The binder, an antibody Fv, covers a surface of putative replication factor A protein 3 from Pulicidae (possibly a single domain of that protein) where a helix, several strands and adjoining loops present a mixture of charged, polar and hydrophobic side chains. All structures here are predictions, and every outcome is computed from the modelled interface rather than measured.

Target sequence: MTVKKANGAYMRTCNGMVSLTGLVNNVDSSGRYLNIETTDKINVKVVLNEPLSEALHGWVEIVGQPMGKDTINCSQYVIIQAEKDAEEFDVKAYNYLVHLLNNAHDAFLFEP

Starting antibody: VH: EVKLHQSGAELVNPGASVKISCKAPGYNLAQYYIEWVKQRPGHGLEWIGEILSVLDKINYNEKFKDKATFTADTSSNTAYMQLSSLTSDDSAVYYCAKGSYDYWGQGTTVTVSS VL: DIELTQSPSSMYASLGERVTITCKASQDIRSYLNWFQQKPGKSPKTLIYHSNKLQDGVPSRFSGSGSGQDYSLIISSLEFEDMGIYYCLQDYSDPWTFGGGTKLELK

The predicted pose of the binder on its target:
């Protein structure tokens, strides 16, 4: 199973499991949904397999199946930075990596 | 809690233009895809296209690219669809929806007089 | 364009019946299939997304199934409030396309 690194823009067209990184905005009152802001500033709702019993903060990696344009069904997640110091994560480098990885496969096809 | 509110019904002359608004109180519209959908009586539903204004991304259904223009105003948290060169075939109810389709606007009826 | 063929175009059913509506795509859409309900004079309401995921706030009597080209919406026990028109939508490939609709009426 191949898991592509994505941001909000590339998640729209992904046809399988993705790795999506974002800053946690909140967890809903039921603990079933996580709202993140992706590295490219898109709000994504994360549907969790198991409810969280406590607040979650900071940067997370979500591995899951996109279910539309702004929703992902989470298979697993990893806390990258649990601190409120959100500026430590290099969003520009991540977005550049996402661009390269998603266009390296298409390098010999060249997009207009 | 999150709702999409559209502008009111329009009665317009053939050849004119109309601009439909879609507001999203309670969240930053620029960070979501906003979908636009046309519904004519007896013809079902047609996807017009979408806008993601935080990235200046717009995708039109080719069928509508010369008919519809999407814009957004982040200061007023409002998305717009302008329809140009109106004909009777443009008489329809138009909806905006959030990209996950969990919220739809109430619809805007456009009637092009004959 | 990906064509979605809904069946039936209309049907009558009794309260408490199990109702199944189908949507067949002209190609594999990898479960990128959504279901909507529309009541007269109202905007569409999302029921099911990504083939089988229940939208928040939708009663559990609604379910979805299918993969590839063949998808179904199921109402396990029909209630009076379920009357209306049901549409499928694929969001796999541009342009997004809708099925022709299924009108569900009380017998």
């Amino acid at each position: 199973m191949t898991v592509k690194k994505a941001n909000g823009a590339y998640m729209r067209t992904c046809n399988g499991m993705v790795s999506l990184t974002g800053l946690v905005n909140n967890v809903d009152s039921s603990g079933r949904y996580l709202n993140i802001e992706t590295t490219d500033k898109i709000n994504v709702k994360v549907v969790l397999n198991e409810p969280l019993s406590e607040a979650l903060h900071g940067w997370v990696e979500i591995v899951g199946q996109p279910m539309g344009k702004d929703t992902i069904n989470c298979s697993q997640y990893v806390i990258i930075q649990a601190e409120k110091d959100a500026e430590e994560f290099d969003v520009k480098a991540y977005n550049y990596l996402v661009h390269l990885l998603n266009n390296a496969h298409d390098a010999f096809l060249f997009e207009p | 809690e999150v709702k999409l509110h559209q502008s009111g019904a329009e009665l317009v002359n053939p050849g004119a233009s109309v601009k439909i608004s879609c507001k999203a109180p309670g969240y930053n519209l620029a960070q979501y895809y906003i979908e636009w959908v046309k519904q004519r009586p007896g013809h079902g539903l047609e996807w017009i296209g979408e806008i993601l204004s935080v990235l200046d991304k717009i995708n039109y259904n080719e069928k509508f690219k010369d008919k519809a223009t999407f814009t957004a105003d982040t200061s007023s948290n409002t998305a717009y669809m302008q329809l140009s060169s109106l004909t009777s075939d443009d008489s329809a109810v138009y909806y905006c929806a959030k990209g996950s389709y969990d919220y739809w606007g109430q619809g805007t009826t456009v009637t092009v007089s004959s | 364009d990906i064509e979605l063929t809904q069946s039936p175009s209309s049907m009558y059913a009794s309260l408490g019946e199990r109702v199944t509506i189908t949507c067949k795509a002209s190609q594999d859409i990898r479960s990128y299939l959504n279901w909507f309900q529309q009541k007269p004079g109202k905007s569409p309401k999302t029921l099911i997304y990504h083939s089988n995921k229940l939208q928040d706030g939708v009663p559990s009597r609604f379910s979805g199934s299918g993969s590839g080209q063949d998808y179904s919406l199921i109402i396990s026990s029909l209630e009076f409030e379920d009357m209306g028109i049901y549409y499928c939508l694929q969001d796999y490939s541009d342009p997004w396309t809708f099925g022709g609709g299924t009108k569900l009426e009380l017998k």

Residues are numbered sequentially along each chain, not by an antibody scheme. Each variant is built on and compared with the template, the best design so far.

## Variant 1

The changes are heavy Y32E/L55D/G99R/S100T. In the template, Y32 hydrogen-bonds to target N43, L55 rests against target D40 and I42, G99 grazes target K69 and D70, and S100 hydrogen-bonds to D70. The set is predicted to destabilize the complex severely. No reliable binding mode emerges, so the cause is uncertain, though heavy D55 would put a carboxylate beside acidic target D40.

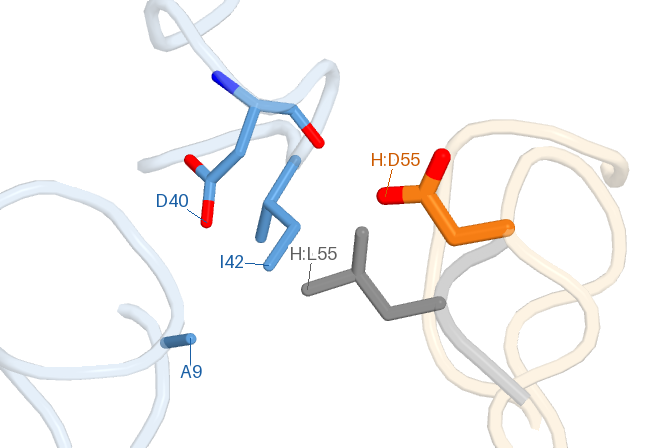
Heavy L55D near target A9, D40 and I42, with the old side chain gray, the new one orange and target residues blue. Throughout, dashed lines are the polar contacts of just the one model drawn; the text goes by what most predictions agree on, which may be fewer bonds.

## Variant 2

Heavy E35S and light D94W replace acids that form salt bridges with target K69 and R12, respectively. This pair is expected to hurt. Neither new residue keeps a steady contact, and heavy L55 and light Y92 lose their packing on target D40 and N15. Removing counter-charges from the basic patch is the likely cost.

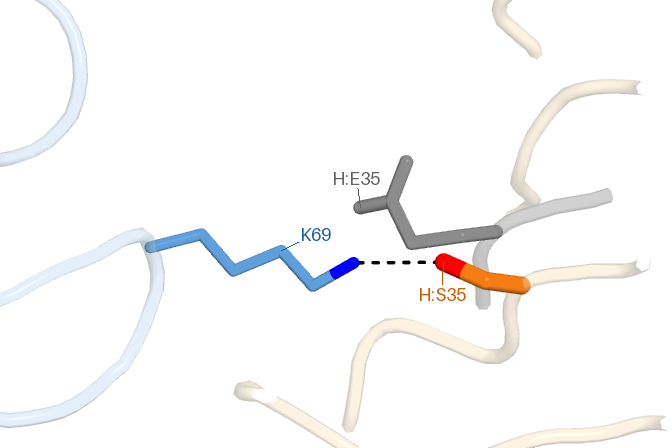
Heavy E35S and target K69.

## Variant 3

Light Y32R/D56I/D91W/Y92R alters the light chain alone. Y32 hydrogen-bonds to target Q65 and the C14 backbone, Y92 leans on target N15, and D56 and D91 only brush target Y33 and G68. The changes are predicted to destabilize the complex. Yet light R32 and R92 both hydrogen-bond to target N15, light I56 meets target Y33, and light W91 lies against target M67 and G68. These contacts do not explain the decline, though added positive charge may suit this partly basic surface poorly.

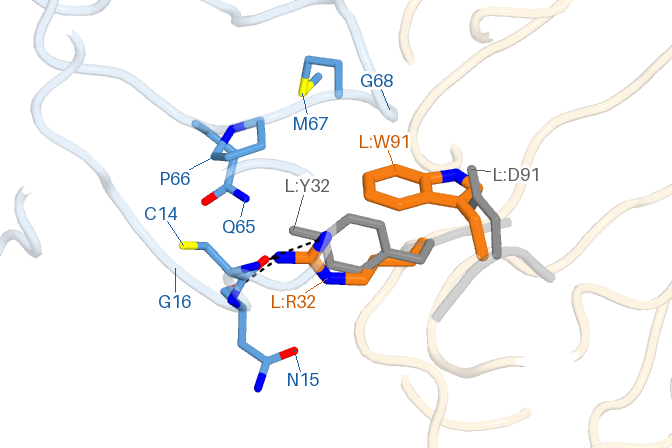
Light Y32R/D91W with target C14, N15, Q65, M67 and G68.

## Variant 4

Heavy L55V shortens the side chain lying on target D40 and I42, while light Y32K replaces the tyrosine bonded to target C14 and Q65. Together they are expected to hurt. The valine hardly reaches D40, and the lysine only skims C14, N15 and P66. Heavy Q31 gains contact with target N43, apparently too little to offset the lost packing and hydrogen bonds.

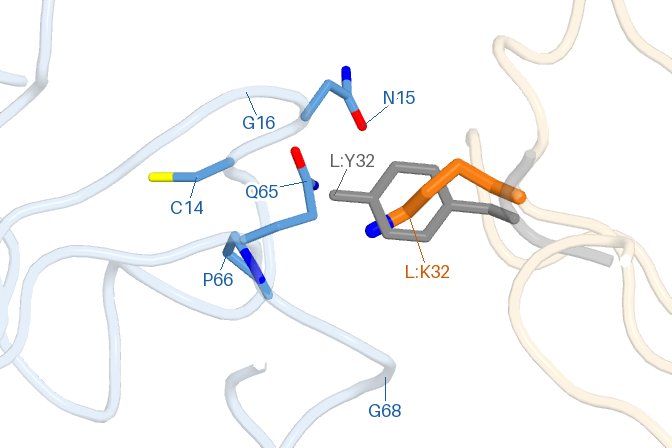
Light Y32K with target C14, N15, Q65 and P66.

## Variant 5

Heavy L55F enlarges the residue on target D40 and I42, and light D94G removes the acid paired with target R12. Marked destabilization is predicted. The antibody cannot be placed with confidence; crowding by the ring, loss of the salt bridge or both could be responsible.

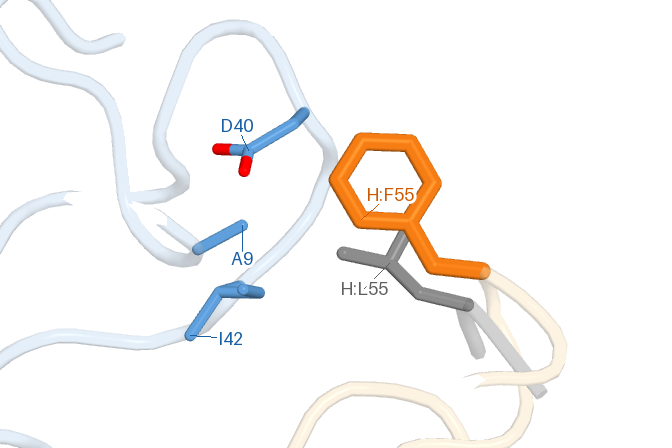
Heavy L55F with target A9, D40 and I42.

## Variant 6

Heavy L52H/G99E changes a leucine packed against target I42 and a glycine at the edge of target K69 and D70. The combination is expected to hurt badly, and it yields no trustworthy model of the complex. Histidine may be too polar for I42, and glutamate may be cramped or repelled near D70.

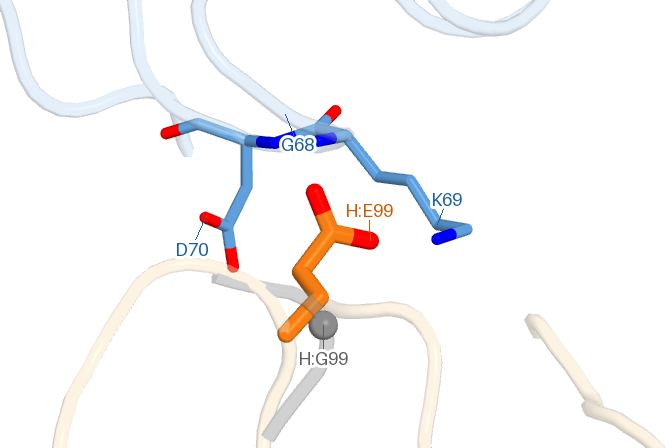
Heavy G99E laid onto the template's pose, with target G68, K69 and D70.

## Variant 7

In light R30L/H50M, the original arginine has no steady contact and the histidine sits against target M67. The prediction is a strongly destabilized complex. Light M50 meets target Q65 and M67, and light L30 grazes target N15, but the antibody shifts. The salt bridge from heavy E35 to target K69 disappears, as do those from heavy E50 and light D94 to target R12, probably outweighing any new packing.

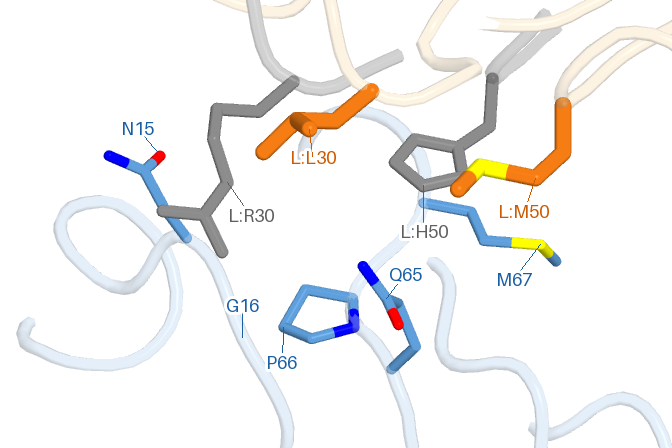
Light R30L/H50M with target N15, Q65 and M67.

## Variant 8

Light R30D/K53H replaces the unengaged arginine and a lysine that lies against target M67. These changes are expected to help, and the variant becomes the template. Light H53 keeps the M67 contact, light D30 only brushes target N15, and heavy L55 slips off target D40. The contacts offer no clear explanation, but a less positive antibody may better complement target R12 and K69.

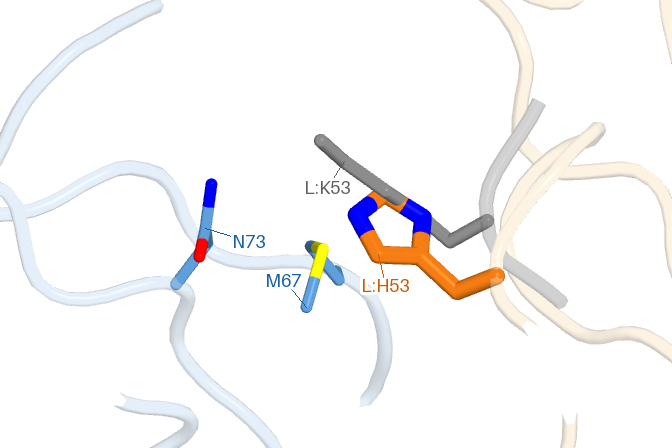
Light K53H with target M67 and N73.

## Variant 9

The changes are heavy S100D and light D91G. In the current template, these residues hydrogen-bond through their backbones to target D70 and R12, respectively. The pair is predicted to stabilize the complex and is carried forward. Heavy D100 nestles against target G68 to D70 and hydrogen-bonds to the K69, D70 and T71 backbone and the T71 side chain. Light G91 makes no steady contact, while light D56 gains a hydrogen bond to target Y33. The network around heavy D100 plausibly outweighs the nearby like charge of target D70, though neither change is tested alone.

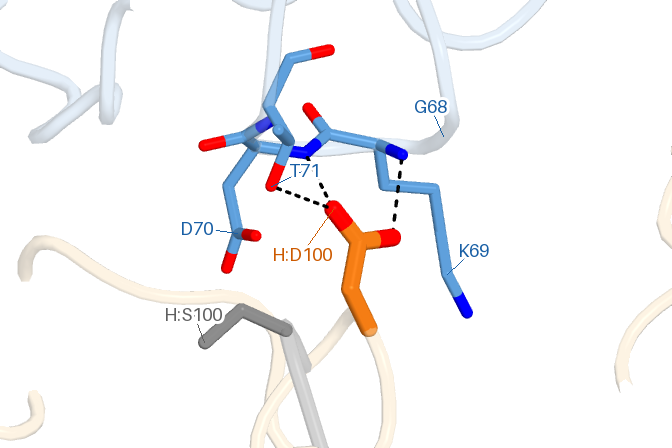
Heavy S100D with target G68, K69, D70 and T71.

## Variant 10

Light S31K/W96E replaces a serine with no steady contact and a tryptophan packed against target R12 and K69. Predicted stability is essentially unchanged, so the template stays. Light K31 remains unengaged, and light E96 forms a salt bridge with target K69, which may roughly repay the lost aromatic packing.

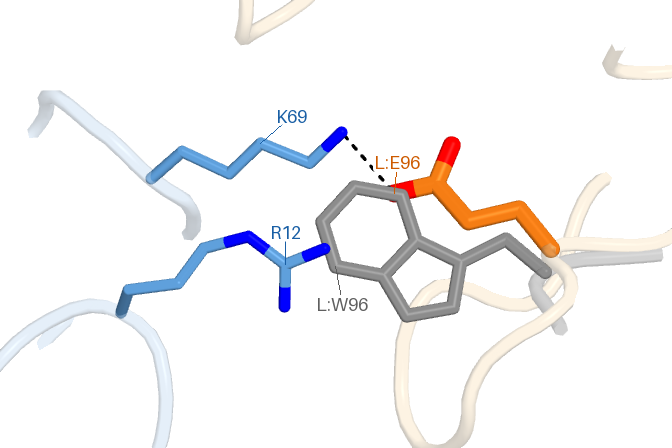
Light W96E with target R12 and K69.

## Variant 11

Heavy E50D shortens an acid that now bridges target R12 and K69. Light Y32N replaces a tyrosine that hydrogen-bonds to target C14, Q65 and P66 and touches N15 and M67. The pair is expected neither to help nor to hurt, and is not kept. Heavy D50 preserves the salt bridges, whereas light N32 scarcely reaches target N15. The tyrosine thus seems dispensable, perhaps partly because light H50 now meets target Q65.

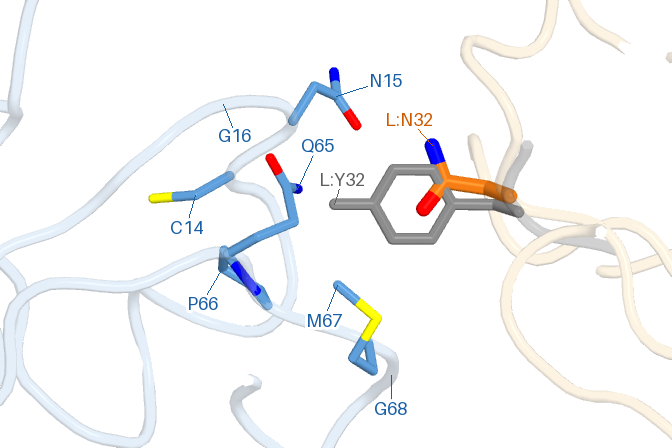
Light Y32N with target C14, N15, Q65, P66 and M67.

## Variant 12

Heavy I58T accompanies light Y32N/S51A/W96E. I58 and S51 have no steady contacts, Y32 lies between the target's N15 and P66 segments, and W96 covers target R12 and K69. The set is predicted to stabilize the complex and becomes the template. Light E96 pairs with target K69, light N32 skims target N15, and heavy T58 and light A51 stay unengaged. Elsewhere, the heavy G99 backbone hydrogen-bonds to target D70, and light D56 forms a salt bridge with target R32. Since Y32N and W96E each appeared in a neutral variant, the gain may reflect their combination or indirect effects of the other changes.

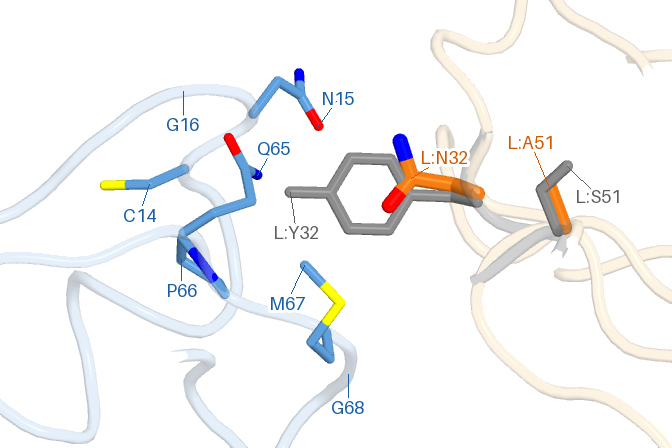
Light Y32N/S51A with target C14, N15, Q65, P66 and M67.

## Variant 13

Heavy Y32G/L52H/G99L/Y101G alters residues that, in order, pack against target N43, pack against I42, hydrogen-bond to D70 and graze K69. It is expected to hurt greatly. No dependable pose is found. The variant shares L52H and the loss of heavy G99 with variant 6, which casts suspicion on both without separating them.

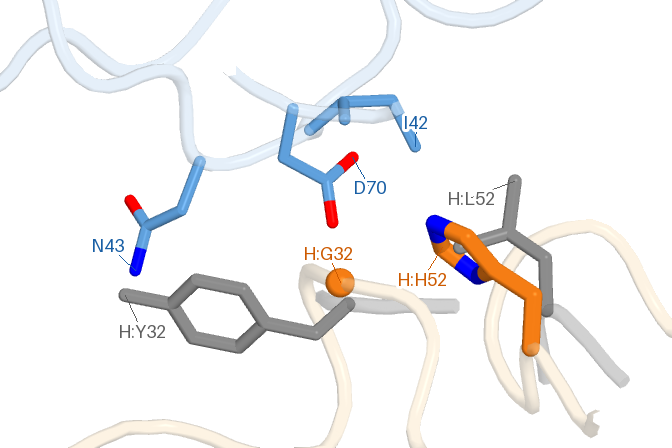
Heavy Y32G/L52H with target I42, N43 and D70.

## Variant 14

Heavy L55N/K98E/G99W is combined with light Y92R. In the template, L55 rests on target D40, K98 brushes target D70, the G99 backbone bonds to D70, and Y92 leans on target N15. A large destabilization is predicted. Heavy W99 lies against target K45 instead, heavy E98 has no steady partner, and heavy N55 and light R92 make only glancing contact. The salt bridge from light D56 to target R32 also goes. The tryptophan may be too bulky for the place glycine occupied.

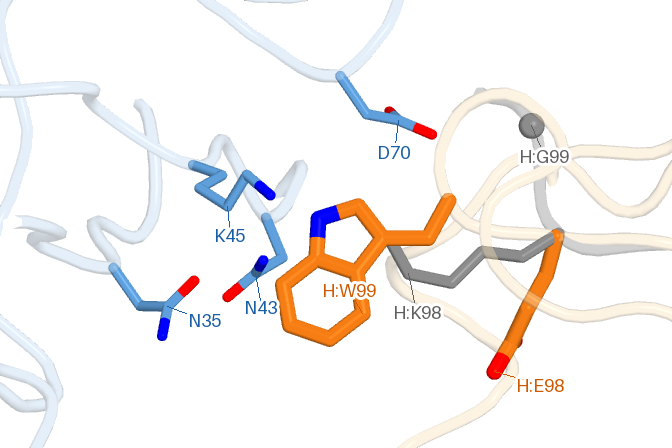
Heavy K98E/G99W with target N35, N43, K45 and D70, the template laid onto the variant's pose.

## Variant 15

Heavy L55P and light D94K replace the leucine on target D40 and the aspartate paired with target R12. They are expected to hurt substantially. The proline hardly touches D40, and the new lysine sits close to target K69. The links from heavy G99 to target D70 and light D56 to target R32 are lost, although G99 now bonds to target K69. Repulsion in place of a salt bridge is a likely contributor.

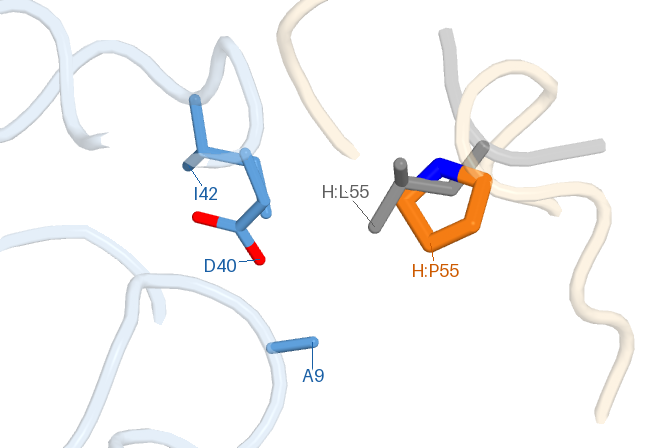
Heavy L55P with target A9, D40 and I42.

## The resulting design

The best design is variant 12, which carries heavy I58T/S100D and light R30D/Y32N/S51A/K53H/D91G/W96E. Its interface is confidently modelled, and it is predicted to be far more stable in complex than the starting antibody.

Final antibody: VH: EVKLHQSGAELVNPGASVKISCKAPGYNLAQYYIEWVKQRPGHGLEWIGEILSVLDKTNYNEKFKDKATFTADTSSNTAYMQLSSLTSDDSAVYYCAKGDYDYWGQGTTVTVSS VL: DIELTQSPSSMYASLGERVTITCKASQDIDSNLNWFQQKPGKSPKTLIYHANHLQDGVPSRFSGSGSGQDYSLIISSLEFEDMGIYYCLQGYSDPETFGGGTKLELK

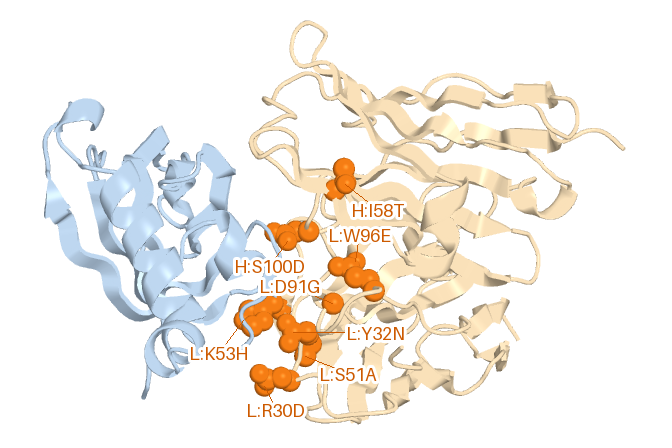
The final complex, with the target pale blue, the antibody pale orange and side chains that differ from the start as orange spheres.

The predictions favor acids around target R12 and K69, supplied by heavy E35 and E50 and light D94 and E96, with heavy Y33 packed alongside. Aspartate appears to serve at heavy 50, and tryptophan about as well as glutamate at light 96. At the target's G68 to T71 segment, they favor glycine at heavy 99 followed by a short hydrogen-bond acceptor, aspartate, at heavy 100.

Along target E37 to N43, the preferred arrangement keeps heavy Q31 for hydrogen bonds and heavy Y32, L52, V54 and L55 for packing. Rings at light Y49, H50 and H53 cover target M67, light Y92 meets target N15, and light D56 engages target R32 and Y33.

The predictions disfavor replacing heavy G99, heavy L55 or light D94, placing histidine at heavy 52, putting basic residues at light 32 or 92, and pairing leucine at light 30 with methionine at light 50. Because every variant combines changes, these are recurring or suggestive patterns rather than isolated effects.